Biochemist: The target is a carrier domain-containing protein from Legionellales: MKHNLTEKIKNALIKVLNLDSNKNIISTTRLKEDLGLDSMSSLTFLMALEESIIGFIVDPETLESNHLETLDTITEYVLLQLKEAKDVYY

The starting antibody Fv, numbered sequentially along each chain, is: VH: QVQLQQSGAELVRPGTSVKVSCKASGYTFTDYDMQWIKQRPGQGLEWIGVIIPAKDYTDYNANFKGKATLTADKSSSIVYMQLSSLTSDDSAVYFCARDLDPRLAIIGYWGQGTTLTVSS VL: DVVMTQTPLSLPVSLGDQASISCSSSQSSFPIKPYLLLHWYLQKPGQSPKLLIYKAIKRFSGVPDRFSGSGSGTYFTLKISRVEAEDLGVYFCSQPKKYLTTFGGGTKLEIK

Predicted complex (target, then binder):
């Protein structure tokens, strides 16, 4: 599940930022400094994740700037939101 | 088809209480939260409060504490708002509204509104 | 407290015109957060408000693509590329904080 999730996140970054499909994106890759993510592309990127990851919704109350620092930090934020969705519905 | 059907217009005297209903259909009632919004004639929109039926939880705008009381009947899928100690300032249209998603406070669906007129 | 300021208060138009309605928030935060919180509603005469655009740029189901939202910092714009008679009414922006929603004062889109 986490491996598939990470691949969906990488694919969204490649698509939103028009990166080469061969771009090496690893857990420590910095989204702004290494890939060029900015405010508007961040919004587009998060919306692409909501469309591709079933059950994922960005919660403005929990989203912080550090969640958009690296592939790992955004992946962990997505996992957190998927777990919290279960808690709300149970 | 999400639908929120509100009770009809009310004409009431100052100092009394009134209870407005909002019947929900087209979705699982306990999966979503219900909010209430006030609109005075020619004026903007003012948030009153929220009820979360699944948790028996309510929260209110400070301006409406002691004025508005929200309750729910889960078996009939109805939310009620009671307004107490009515004055002419309470004359307005009142809307119930459901969030778009239970995890977000985005108002997605609105009832048709209930007009309240408080006159002596 | 969040203050939402809408301009103009009234926007007279002819059918087929472009229209632009603005909304600003008194708060600042990290750049993407105000966008996620900014929503637009249309209240047609005699009707309840209806969700039009949420998260600053996303059209709600059934909203025509002549409506578009954009933003810069804490300043947000709703544009209508060609105004139709069904678009007339009062437009409200809003930002929630948890559930407590602050609405802008409204912009009336009207003929002439």
């Amino acid at each position: 599940m986490k491996h598939n999730l990470t691949e969906k996140i990488k694919n969204a970054l490649i698509k939103v930022l028009n990166l080469d499909s061969n771009k090496n994106i690893i857990s420590t890759t910095r989204l702004k400094e290494d890939l060029g993510l900015d405010s508007m592309s961040s919004l587009t990127f998060l919306m692409a994740l909501e469309e591709s990851i079933i059950g994922f919704i960005v919660d403005p109350e929990t989203l912080e700037s550090n969640h958009l620092e690296t592939l790992d930090t955004i992946t962990e934020y997505v996992l957190l939101q998927l777990k919290e969705a279960k808690d709300v519905y149970y | 088809q999400v639908q929120l059907q509100q009770s009809g217009a009310e004409l009431v005297r100052p100092g009394t209480s009134v209870k407005v209903s909002c019947k929900a259909s087209g979705y699982t009632f306990t999966d979503y939260d219900m909010q209430w919004i006030k609109q005075r004639p020619g004026q903007g929109l003012e948030w009153i409060g929220v009820i979360i039926p699944a948790k028996d939880y309510t929260d209110y705008n400070a301006n409406f504490k002691g004025k508005a009381t929200l309750t729910a009947d889960k078996s009939s899928s109805i939310v009620y708002m009671q307004l107490s100690s009515l004055t002419s300032d309470d004359s307005a249209v009142y809307f119930c509204a459901r969030d778009l998603d239970p995890r977000l406070a985005i108002i997605g669906y609105w009832g048709q509104g209930t007009t309240l007129t408080v006159s002596s | 407290d969040v203050v939402m300021t809408q301009t103009p208060l009234s926007l007279p138009v002819s059918l087929g015109d472009q229209a632009s309605i603005s909304c600003s928030s008194s708060q600042s935060s990290f750049p993407i957060k105000p966008y996620l919180l900014l929503h637009w509603y249309l209240q047609k005469p005699g009707q309840s408000p209806k969700l039009l655009i949420y998260k600053a740029i996303k059209r709600f189901s059934g909203v025509p693509d002549r409506f578009s939202g954009s933003g810069s910092g804490t300043y947000f714009t709703l544009k209508i590329s060609r105004v139709e008679a069904e678009d007339l009414g009062v437009y409200f922006c809003s930002q929630p904080k948890k559930y407590l929603t602050t609405f802008g004062g409204g912009t009336k889109l009207e003929i002439k």

Structural biologist: All structures and binding effects here are computational predictions, not measurements.

Biochemist: How does VL Ala56Leu with VL Lys98Gly alter recognition of the target?

Structural biologist: Predicted recognition worsens, so the parent sequence stays. VL Ala56 has no stable contact, while the VL Lys98 backbone hydrogen-bonds to target Glu61. The variant cannot be placed reliably on the target, leaving the cause unclear.

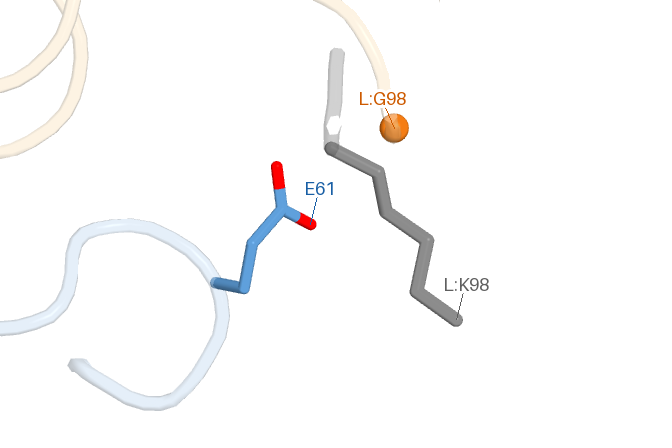
VL Lys98Gly, overlaid on the parent's pose near target Glu61, with the old side chain gray, the new orange and target residues blue. Throughout, dashed lines are the polar contacts of just the one model drawn; the text counts only contacts that most of the models share.

Biochemist: Is VH Asp101Gln with VL Leu37Ile worth synthesizing for tighter binding?

Structural biologist: Likely so: predicted binding improves, making this the parent sequence. Both positions keep their partners, target Ile57 and Pro60 respectively. VL Lys58 gains a salt bridge to target Glu51, which may offset VH Arg103 losing its packing against target Ile57 and Tyr89.

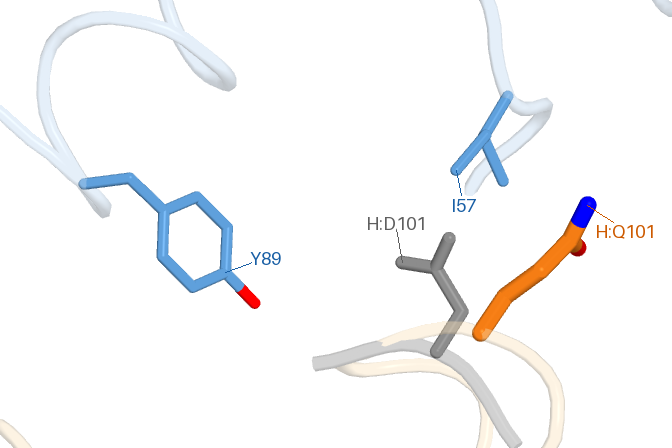
VH Asp101Gln with target Ile57 and Tyr89.

Biochemist: What's the binding outcome of VL Tyr35Phe with VL Ala56Leu?

Structural biologist: A predicted improvement, and both carry forward. Without its hydroxyl, the CDR-L1 ring keeps target Met40 and Leu43 and adds Ser39. In CDR-L2, leucine reaches target Met40 and Leu43, which alanine did not. Together they probably cover this nonpolar helical patch better.

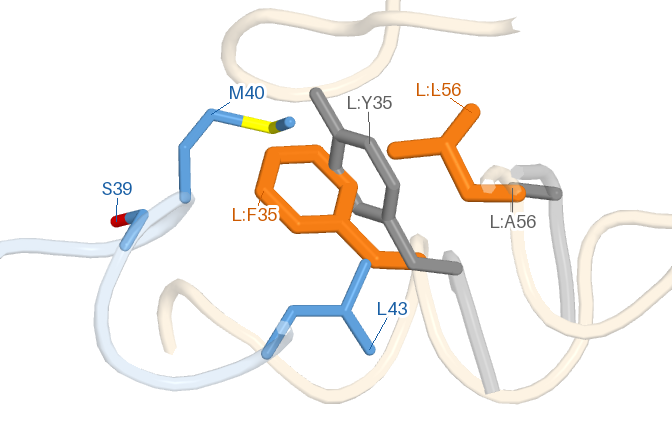
VL Tyr35Phe and Ala56Leu with target Ser39, Met40 and Leu43.

Biochemist: Is it correct that VL Ser29Gly with VL Ile37Leu outperforms the parent sequence?

Structural biologist: Correct, as predicted, and both are kept. VL position 29 makes no lasting contact either way, and the restored leucine meets target Pro60 as isoleucine did. The contacts don't explain the gain.

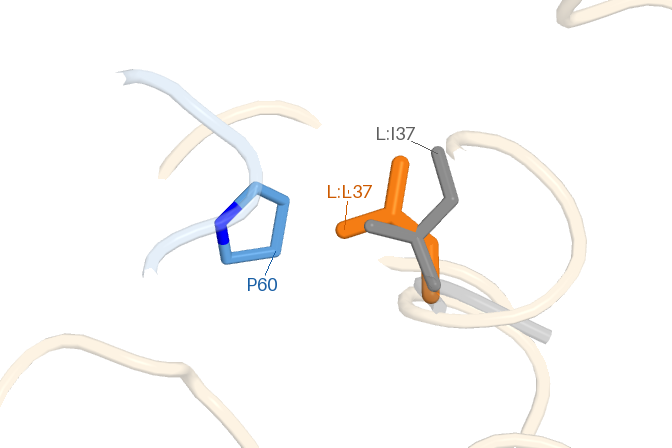
VL Ile37Leu with target Pro60.

Biochemist: Would VL Leu37Asn with VL Lys98Gly hurt the binder's grip?

Structural biologist: Yes, it is expected to weaken, so neither is kept. Asparagine still meets target Pro60, though a polar amide may suit that nonpolar ring less well. VL Lys98 has no stable contact by now, and glycine only grazes target Glu61. VL Lys33 loses its salt bridge to that glutamate.

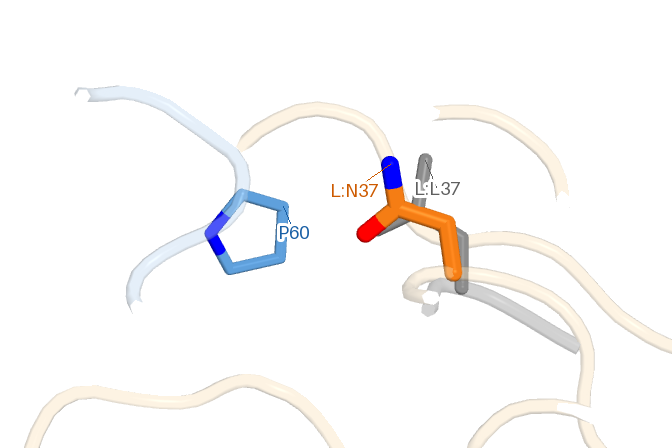
VL Leu37Asn with target Pro60.

Biochemist: Does VH Pro102Lys with VL Ile57Pro bring stronger binding?

Structural biologist: No, predicted binding weakens sharply, and the parent sequence stands. VH position 102 makes no steady contact in either form. VL Ile57 spans target Leu43, Thr44 and Met47, whereas proline retains only Leu43 and may constrain the loop. VL Lys58 switches its salt bridge from target Glu51 to Glu50.

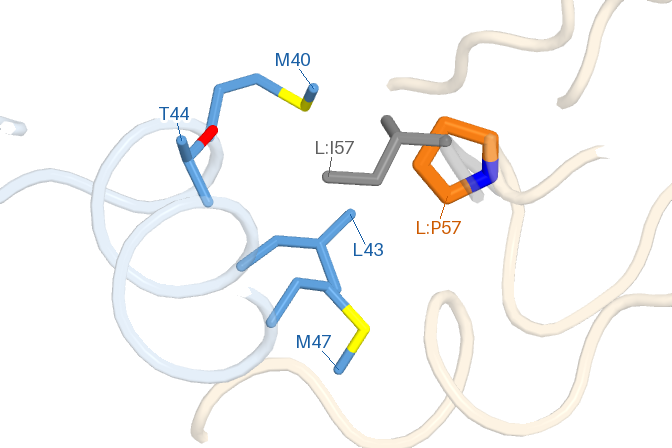
VL Ile57Pro with target Met40, Leu43, Thr44 and Met47.

Biochemist: What do VL Leu36Arg and VL Leu37Ala do to recognition?

Structural biologist: It is predicted to worsen greatly, so both are dropped. VL Leu36 lies against target Leu43, Val58 and Pro60, and VL Leu37 against Pro60. No reliable binding arrangement emerges for the variant. Putting a charge on this greasy surface while shortening its neighbour is plausibly costly.

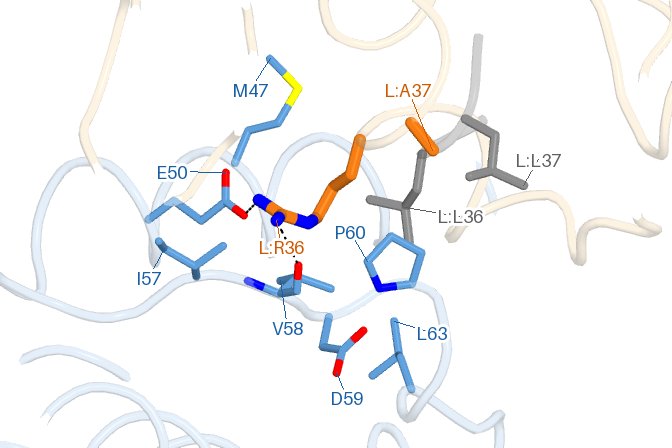
VL Leu36Arg and Leu37Ala with target Met47, Glu50, Val58 and Pro60.

Biochemist: Is VL Leu36Phe with VL Ile57Lys worth making?

Structural biologist: No, it is predicted to bind far worse, and the parent sequence stays. Phenylalanine keeps leucine's partners and adds target Leu46, but lysine gives up target Thr44 and Met47, retaining Leu43. VL Phe35 also loses target Ser39. Ring bulk, lost packing or both may be responsible.

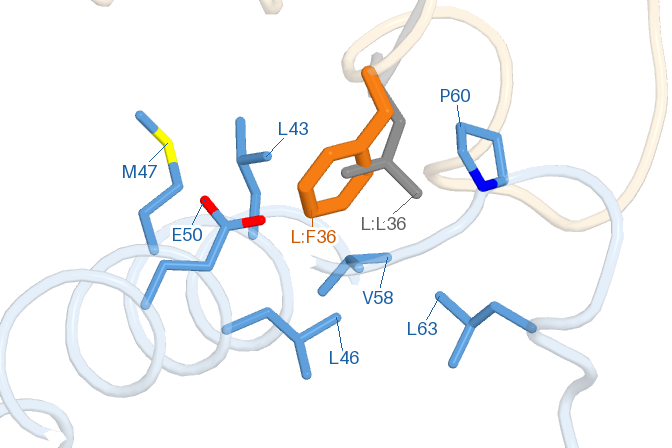
VL Leu36Phe with target Leu43, Leu46, Val58 and Pro60.

Biochemist: What comes of VL Phe30Leu with VL Ile57Val?

Structural biologist: A reduction in predicted binding, so neither stays. VL Phe30 rests on target Leu63, Glu64 and Ser65, while leucine only brushes Leu63. Valine holds target Leu43 but loses Thr44 and Met47, suggesting it is too short. The salt bridge from VL Lys58 to target Glu51 also disappears.

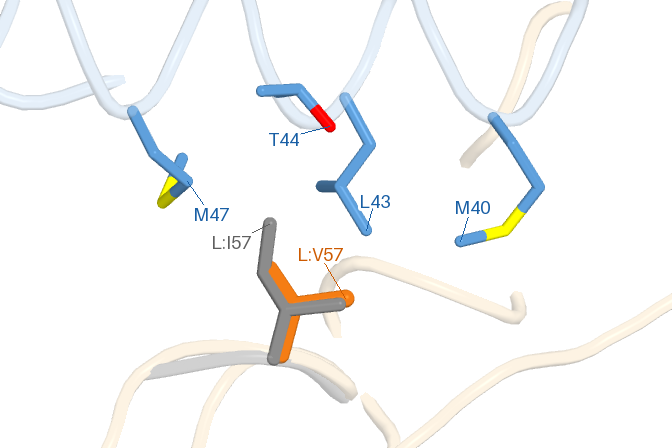
VL Ile57Val with target Met40, Leu43, Thr44 and Met47.

Biochemist: Is it fair to say VL Phe35Met with VL Leu56Ala outperforms the parent sequence?

Structural biologist: No, it underperforms heavily in the predictions and is set aside. Both positions lose target Met40. Methionine keeps target Ser39 and Leu43, while alanine hardly reaches Leu43, so uncovering this patch is a likely cost. VL Lys33 also loses its salt bridge to target Glu61.

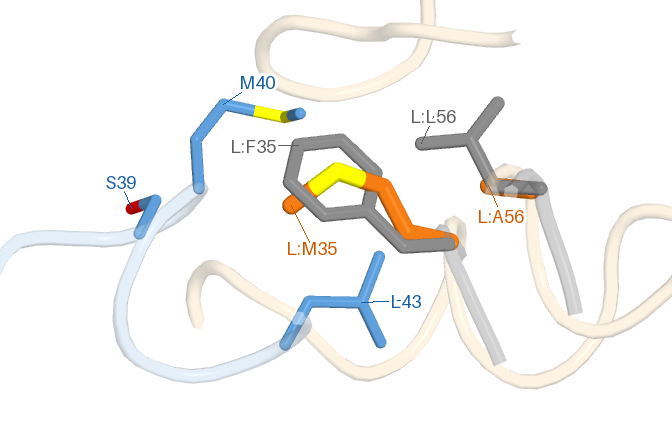
VL Phe35Met and Leu56Ala with target Ser39, Met40 and Leu43.

Biochemist: Would VH Asp31Asn, VL Phe30Asn and VL Leu37Asn loosen the grip?

Structural biologist: Yes, modelled binding weakens, and none is kept. VH Asn31 newly packs against target Tyr89 and hydrogen-bonds to it through its backbone, and VH Leu104 gains target Asp59. However, VL Asn30 only skims target Leu63 and Ser65, where phenylalanine packed. VL Asn37 still meets target Pro60, but as in the earlier variant carrying it, VL Lys33 loses its salt bridge to target Glu61.

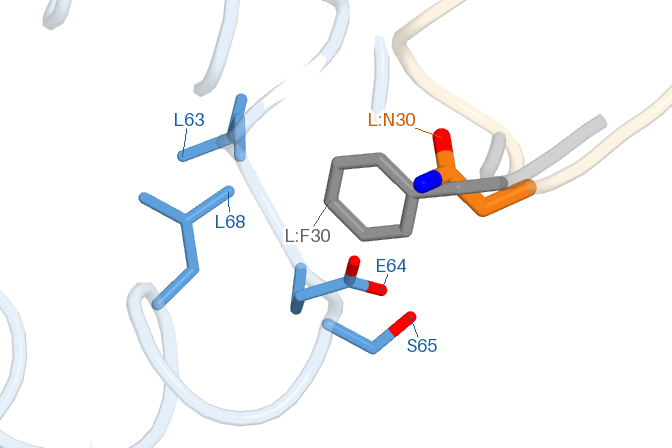
VL Phe30Asn with target Leu63, Glu64, Ser65 and Leu68.

Biochemist: Does VH Arg103Val with VL Phe35Met strengthen binding?

Structural biologist: No, predicted binding falls, so the parent sequence holds. Neither residue at VH position 103 makes a stable contact here. Methionine keeps the ring's three partners and VL Lys33 gains packing with target Pro60, but VL Leu56 loses target Met40. The ring may help seat that leucine.

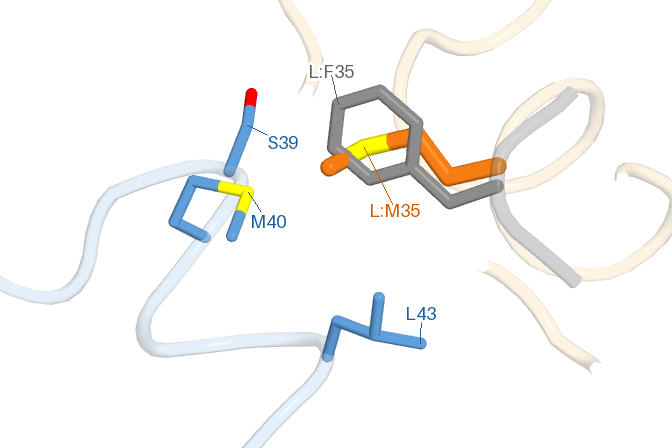
VL Phe35Met with target Ser39, Met40 and Leu43.

Biochemist: How do VH Gln101Asp, VH Ala105Pro and VL Phe30Asn alter recognition?

Structural biologist: Predicted recognition improves, and this becomes the parent sequence. VL Asn30 now trades the ring's packing for a hydrogen bond to the target Leu63 backbone. VH Asp101 only grazes target Ile57, where glutamine packed, but VH Arg103 and Leu104 now settle against it. VH position 105 has no steady contact before or after, though proline may stiffen CDR-H3. Since VL Asn30 also appears in a losing variant, context seems to matter.

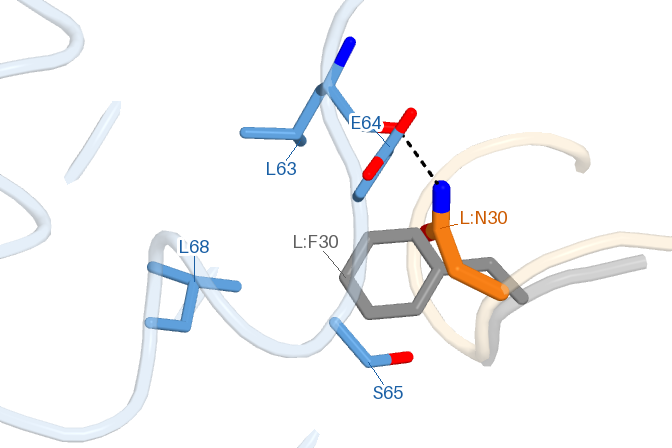
VL Phe30Asn with target Leu63, Glu64, Ser65 and Leu68.

Biochemist: Is VL Asn30Tyr with VL Phe35Ile worth synthesizing?

Structural biologist: No, predicted binding is much poorer, and both are discarded. Tyrosine rests against target Ser65 but forfeits the hydrogen bond to Leu63. Isoleucine keeps only target Leu43, apparently lacking the ring's reach to Ser39 and Met40.

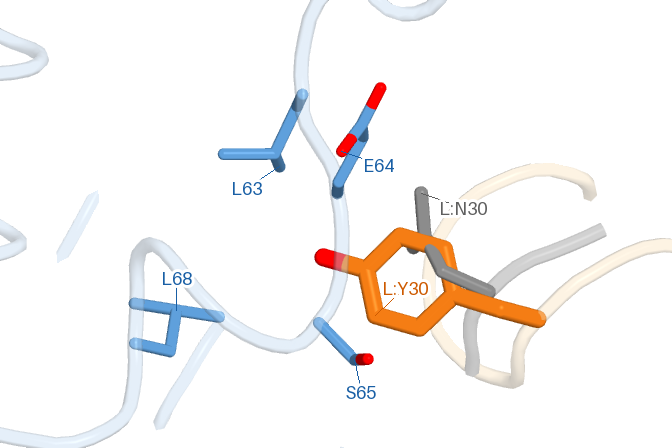
VL Asn30Tyr with target Leu63, Glu64, Ser65 and Leu68.

Biochemist: What's the outcome of VH Asp99Ser with VL Ile57Val?

Structural biologist: Lower predicted binding, so the parent sequence stays. Valine again keeps target Leu43 and loses Met47, consistent with needing isoleucine's extra carbon. VH position 99 has no stable contact either way, though an indirect effect is possible.

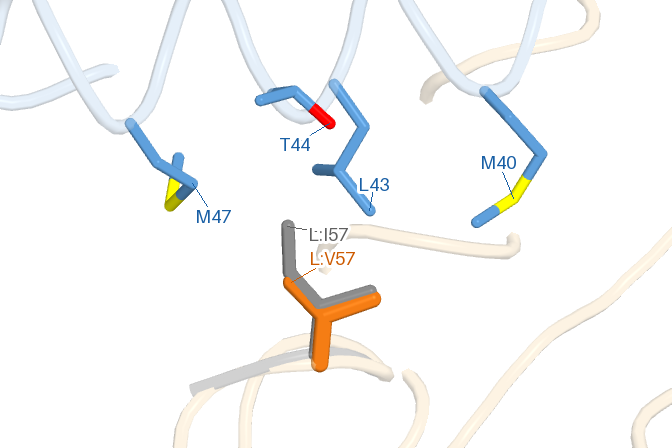
VL Ile57Val with target Met40, Leu43, Thr44 and Met47.

Biochemist: Is it correct that VH Asp99Gly with VL Phe35Trp outperforms the parent sequence?

Structural biologist: Incorrect; it is predicted to underperform by a wide margin and is dropped. Tryptophan retains target Ser39, Met40 and Leu43, but VL Leu56 loses target Met40, perhaps through crowding. Glycine, like the aspartate, makes no steady contact but could loosen CDR-H3.

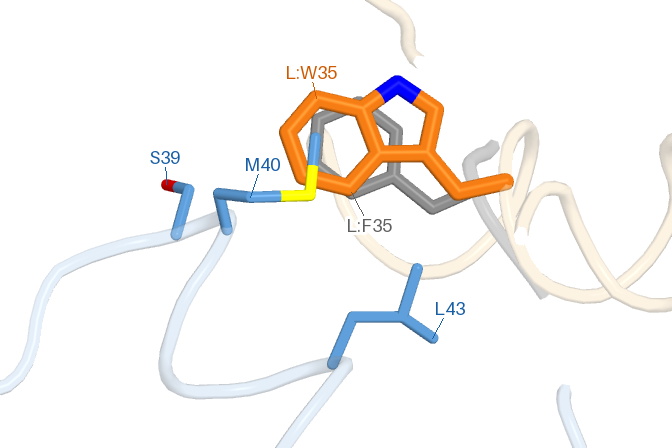
VL Phe35Trp with target Ser39, Met40 and Leu43.

Biochemist: Which design is best overall?

Structural biologist: The one carrying VH Ala105Pro and VL Ser29Gly, Phe30Asn, Tyr35Phe and Ala56Leu. It has a confidently modelled interface and is predicted to bind far better than the start: VH: QVQLQQSGAELVRPGTSVKVSCKASGYTFTDYDMQWIKQRPGQGLEWIGVIIPAKDYTDYNANFKGKATLTADKSSSIVYMQLSSLTSDDSAVYFCARDLDPRLPIIGYWGQGTTLTVSS VL: DVVMTQTPLSLPVSLGDQASISCSSSQSGNPIKPFLLLHWYLQKPGQSPKLLIYKLIKRFSGVPDRFSGSGSGTYFTLKISRVEAEDLGVYFCSQPKKYLTTFGGGTKLEIK

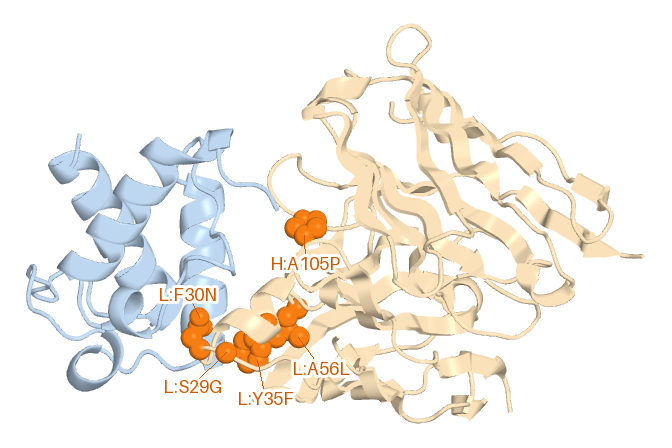
The whole final complex, with the target pale blue, the binder pale orange and side chains differing from the start as orange spheres.

Biochemist: What does this target want from a binder?

Structural biologist: The predictions favor closely fitted nonpolar side chains around target Leu43, mostly from VL. VL Phe35 and Leu56 cover target Met40 and Leu43, VL Ile57 extends to Met47, and VL Leu36 and Leu37 meet Pro60. VL Ile32, never varied, also lies against target Leu43, Leu46 and Leu63.

Around that core, VL Lys33 and Lys55 pair with target Glu61 and Glu50, and VL Asn30 hydrogen-bonds to the target Leu63 backbone. VH Arg103 hydrogen-bonds to the target Gly55 backbone and joins VH Leu104 against target Ile57.

The predictions disfavor shrinking VL positions 56 or 57, replacing VL Phe35, adding bulk at VL 36, and putting polar or charged groups at VL 36, 37 or 57. Because every variant combines changes, these preferences remain inferences.